The target is the phosphohistidine phosphatase SixA from Ectothiorhodospiraceae.

Target sequence: MKELLIIRHAKSSWYNPHLNDKERPLAPRGEKAAPMMAQRLVQRGAIPQLIVTSEAVRAQQTARLMAAAMGLDDQLIVLDKRLYNAGPAEWLEIIRDQPDTYQRIALIGHNPAIEETARSLFSLQVAKVPTAAVITVRFGCDRWVQVDPKWSEVVGFDYPKRRG

Starting nanobody, numbered sequentially rather than by an antibody scheme: QVQLVESGGGLVQAGGSLRLSCAASGFTFSSYPMWWYRQAPGKEREWVAAITSRGSSTWYADSVKGRFTISRDNAKNTVYLQMNSLKPEDTAVYYCNVLATSSSGRVRMYWGQGTQVTVSA

All structures and effects described here are predictions, and none rests on a binding measurement.

The starting nanobody is the first template. W35Q replaces Trp35 of CDR1, which rests against the target's Arg64 and Leu65. The variant scores far below the template. No reliable binding pose emerges, probably because glutamine cannot replace the ring's broad, largely nonpolar surface.

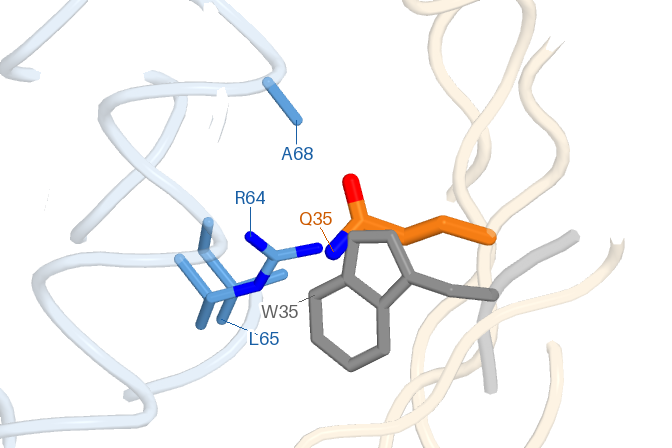
W35Q beside target Arg64, Leu65 and Ala68, with the old side chain gray, the new one orange and target residues blue. Here and below, any dashes link polar atoms that lie close in one sampled model; the description keeps to bonds found in a majority of the models.

W35D swaps the same tryptophan, lying on target Arg64 and Leu65, for aspartate. This variant also scores far below the template and lacks a dependable pose. A possible charge pair with the arginine appears to be no substitute for aromatic packing.

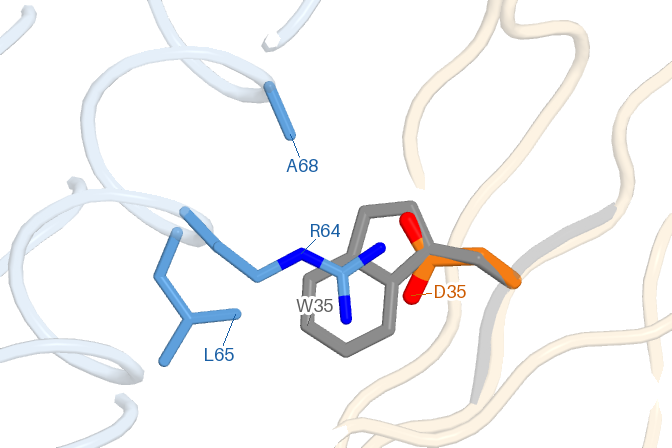
W35D, overlaid on the template's pose, with target Arg64, Leu65 and Ala68.

In CDR2, S53T adds a methyl group to Ser53, which hydrogen-bonds to target Glu31 through both backbone and side chain. The result scores below the template. Threonine keeps both bonds and presses against Glu31, but the binder's Pro33 loses contact with that glutamate. The methyl may disturb a close fit.

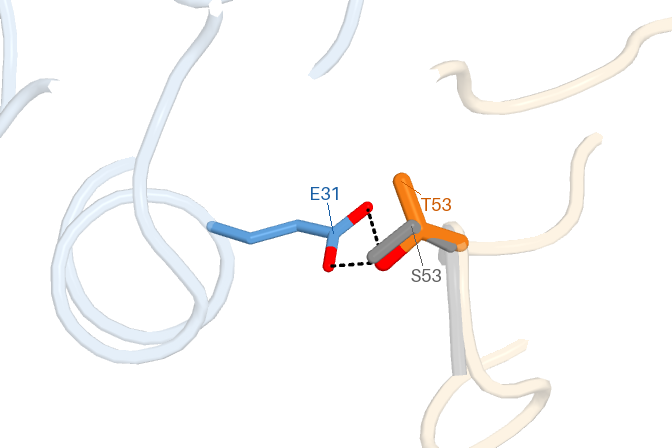
S53T with target Glu31.

Next door, T52D changes Thr52, which sits against target Glu31. The variant scores far below the template. Aspartate brings a negative charge close to the glutamate, making repulsion the likely cause.

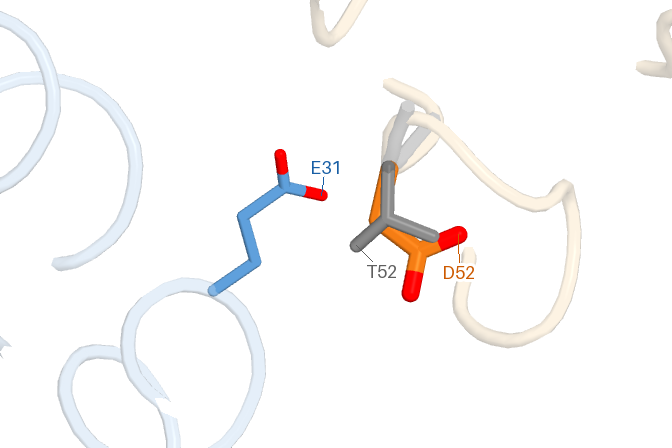
T52D with target Glu31.

W59F shrinks the CDR2 ring that covers the target's helical residues Pro35, Leu65, Ala68 and Ala69. This variant scores above the template and takes its place. Phenylalanine gives up Leu65 but keeps the proline and both alanines. A smaller ring seems sufficient for this nonpolar patch, though the contacts do not explain the gain.

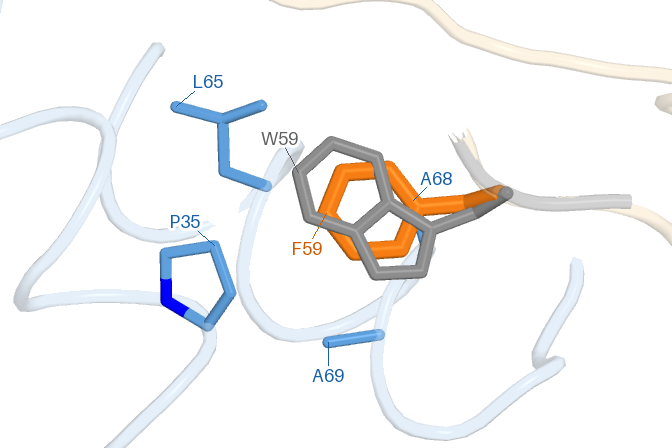
W59F with target Pro35, Leu65, Ala68 and Ala69.

In CDR3, V107I lengthens Val107, which touches target Glu23 and Val57. It scores above the template, so the mutation is kept. Isoleucine retains both contacts and also reaches target Lys22, and that added packing may account for the improvement.

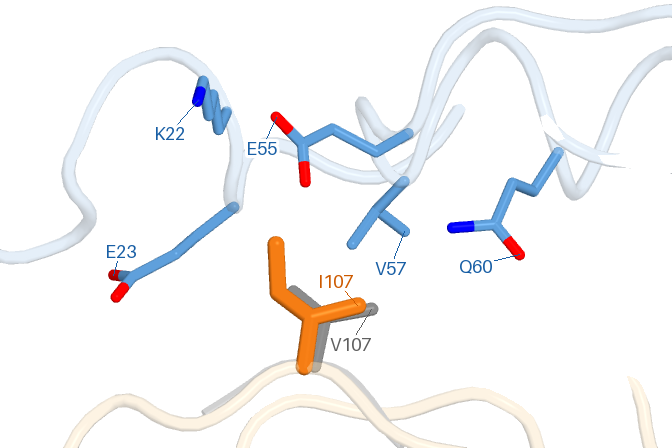
V107I with target Lys22, Glu23, Glu55, Val57 and Gln60.

L99W puts a large ring in place of Leu99, a CDR3 residue lying against target Gln60. The variant scores far below the template. No trustworthy pose is found, perhaps because tryptophan is too bulky to fit against this helix.

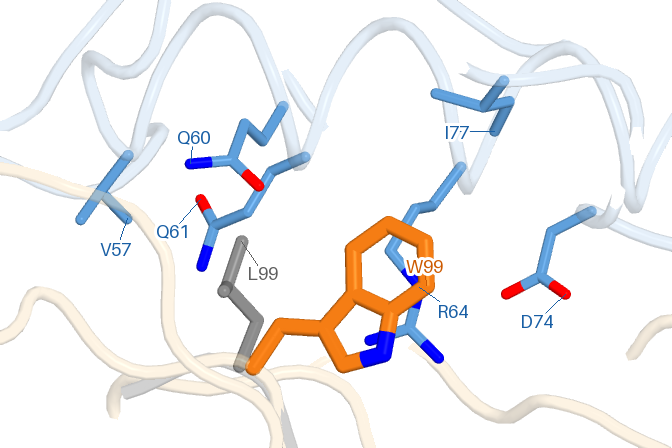
L99W, overlaid on the template's pose, with target Val57, Gln60, Gln61, Arg64, Asp74 and Ile77.

F59L removes the ring that covers target Pro35, Ala68 and Ala69. The outcome is a score far below the template's. Leucine misses Ala68, the binder's Pro33 leaves target Leu65, and its Trp47 loses a backbone hydrogen bond to target Asp73. The flat ring may help seat the surrounding interface.

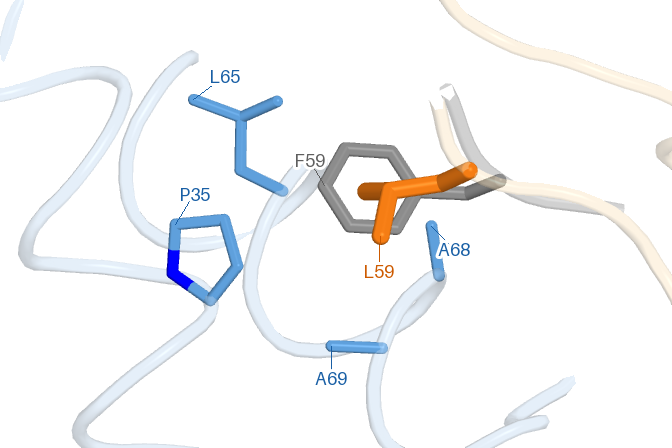
F59L with target Pro35, Leu65, Ala68 and Ala69.

Back in CDR1, P33D replaces Pro33, which nestles against target Glu31 and Leu65. This variant scores far below the template, with no convincing pose. A carboxylate would be poorly placed between an acid and a hydrophobic side chain, and losing proline may also loosen the loop.

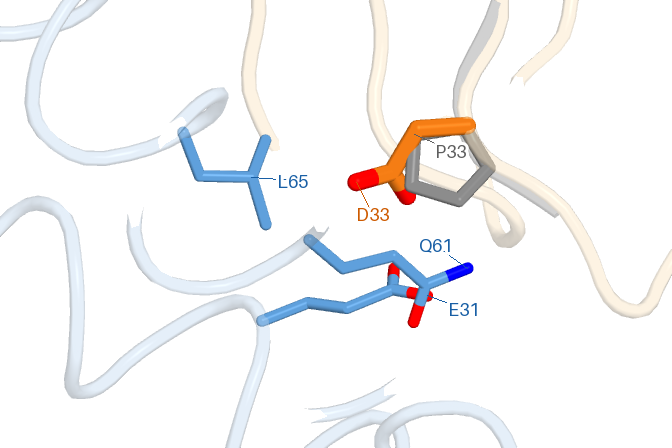
P33D, overlaid on the template's pose, with target Glu31, Gln61 and Leu65.

I107G strips away the side chain that contacts target Lys22, Glu23 and Val57. The variant scores above the template and succeeds it. Glycine's backbone hydrogen-bonds to Glu23. The binder's Thr101 also trades its packing on Glu23 for a hydrogen bond to that residue's backbone and a contact with target Leu19. Isoleucine may pack better than valine, but glycine seems to let the loop settle differently and gain more from hydrogen bonds.

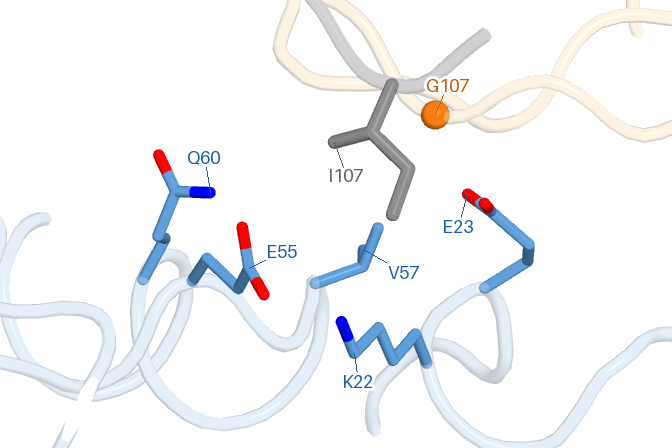
I107G with target Lys22, Glu23, Glu55, Val57 and Gln60.

S31T enlarges Ser31 of CDR1, which only grazes target Glu31. The variant scores level with the template, and serine stays. Threonine brushes target Tyr15 as well as Glu31, apparently too lightly to matter.

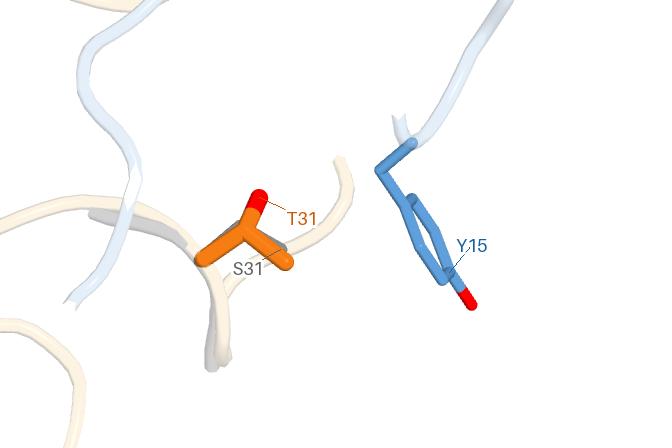
S31T with target Tyr15.

L99N introduces a polar side chain at Leu99, which in this template lies against target Gln60, Gln61 and Arg64 and forms a backbone hydrogen bond to Gln61. It scores far below the template. The pose shifts, and asparagine only skims Gln60 and Arg64. The binder's Glu44 loses its hydrogen bond to target Gln75, while its Trp47 no longer packs against target Leu72 and Asp73. Leucine probably steadies the interface by covering the hydrocarbon stems of these polar target residues.

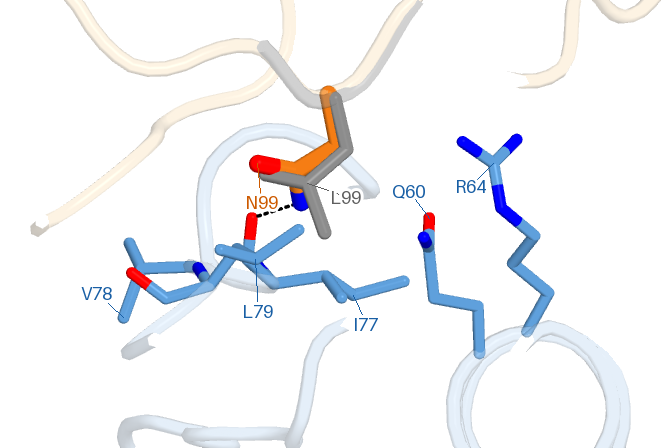
L99N, with the template overlaid on the variant's pose, beside target Gln60, Arg64, Ile77, Val78 and Leu79.

L99I exchanges that leucine, with its hold on target Gln60, Gln61 and Arg64, for an isomer. The variant scores below the template. Isoleucine keeps Gln60 and Arg64 but loses both the packing and the hydrogen bond at Gln61. Since size and hydrophobicity hardly change, the position of the branch probably matters.

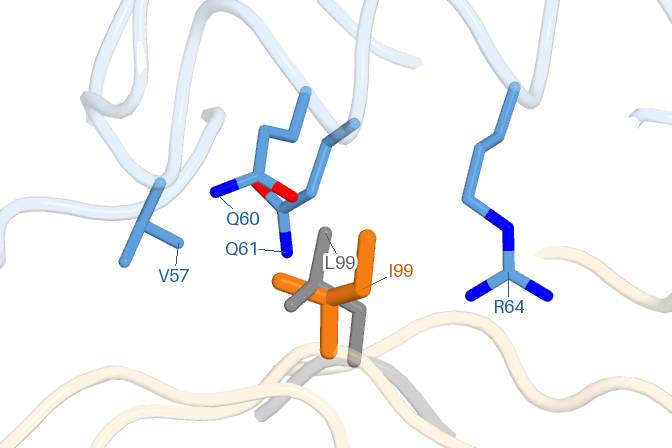
L99I with target Val57, Gln60, Gln61 and Arg64.

S53R places a long, positive side chain where Ser53 hydrogen-bonds to target Glu31. The score falls far below the template's. The binder adopts another pose, in which arginine forms a salt bridge with target Glu23 but approaches the like-charged Lys22. As with threonine, extra bulk seems to suit the serine's site poorly, even with a complementary charge.

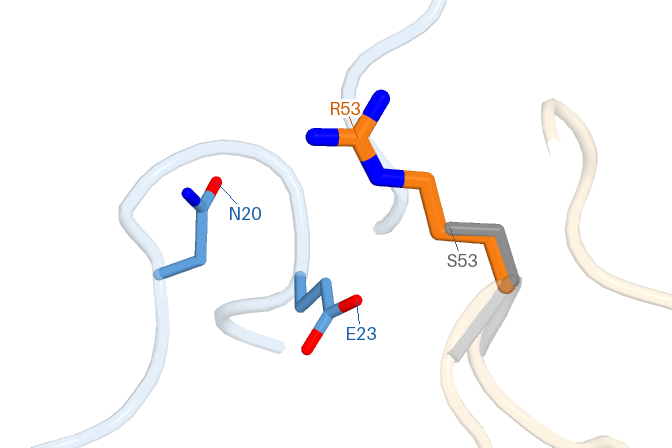
S53R, with the template overlaid on the variant's pose, beside target Asn20 and Glu23.

F59L returns on the template that carries Gly107, where Phe59 still covers target Pro35, Ala68 and Ala69. Here it scores below the template. The binder docks differently, with leucine against target Pro25 and Gln61. Both leucine variants suggest that the original patch needs a ring.

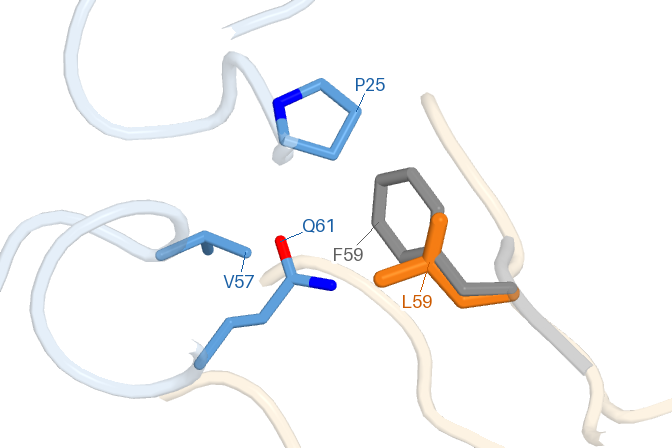
F59L, with the template overlaid on the variant's pose, beside target Pro25, Val57 and Gln61.

F59W restores the starting residue in place of the phenylalanine on target Pro35, Ala68 and Ala69. The variant scores about even with the template, which keeps Phe59. Tryptophan holds those contacts and regains target Leu65. Either ring seems to serve, so phenylalanine's earlier advantage may depend on the rest of the binder.

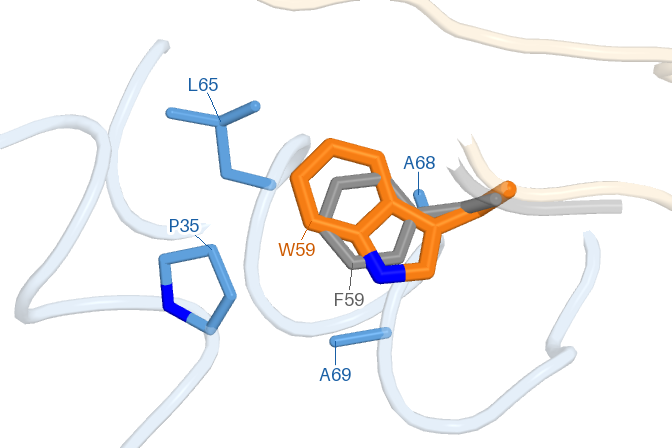
F59W with target Pro35, Leu65, Ala68 and Ala69.

T52N alters Thr52, now only in faint contact with target Glu31. This variant scores below the template. The pose changes, bringing asparagine against target Glu23. Because a neutral replacement also costs something, threonine may help shape CDR2, although the contacts leave the cause unclear.

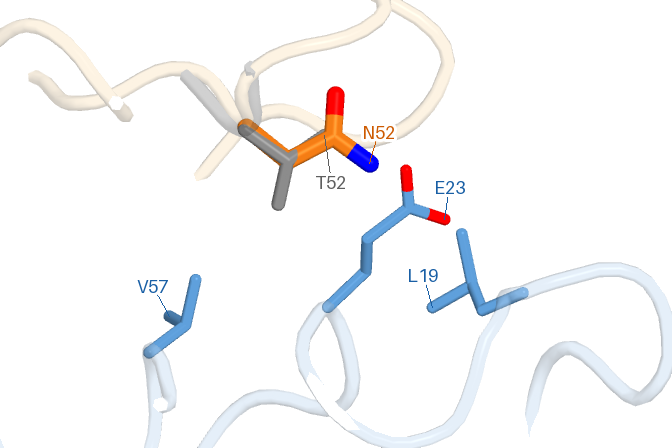
T52N, with the template overlaid on the variant's pose, beside target Leu19, Glu23 and Val57.

The best design is the template carrying W59F and V107G, the latter reached by way of isoleucine. It scores far above the starting nanobody, and its interface is predicted with confidence.

Final sequence: QVQLVESGGGLVQAGGSLRLSCAASGFTFSSYPMWWYRQAPGKEREWVAAITSRGSSTFYADSVKGRFTISRDNAKNTVYLQMNSLKPEDTAVYYCNVLATSSSGRGRMYWGQGTQVTVSA

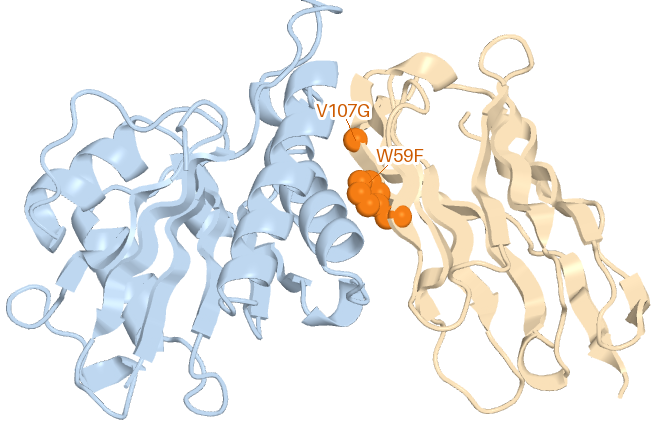
The final complex, with the target pale blue, the binder pale orange and the positions changed from the start as orange spheres.

The predictions favor a binder that covers the target's helices with well-fitted nonpolar side chains: Trp35 on target Arg64 and Leu65, Pro33 on target Glu31 and Leu65, phenylalanine or tryptophan at 59 on target Pro35, Ala68 and Ala69, and Leu99 on target Gln60, Gln61 and Arg64. They also favor small residues where hydrogen bonds form, with Ser53 at target Glu31 and Gly107 at target Glu23, supported by the binder's Thr101. Binder position 52 does best as threonine, while 31 accepts serine or threonine.

The binder's Tyr37 and Asn97 hydrogen-bond to target Arg64, its Glu44 bonds to target Gln75, and its Trp47 lies along the target loop from Gly71 to Asp73, but no variant tests these positions. The predictions argue against acidic residues near target Glu31, polar replacements for the binder's Trp35, larger side chains at 53, loss of the ring at 59, and a bulkier, more polar or differently branched residue at 99.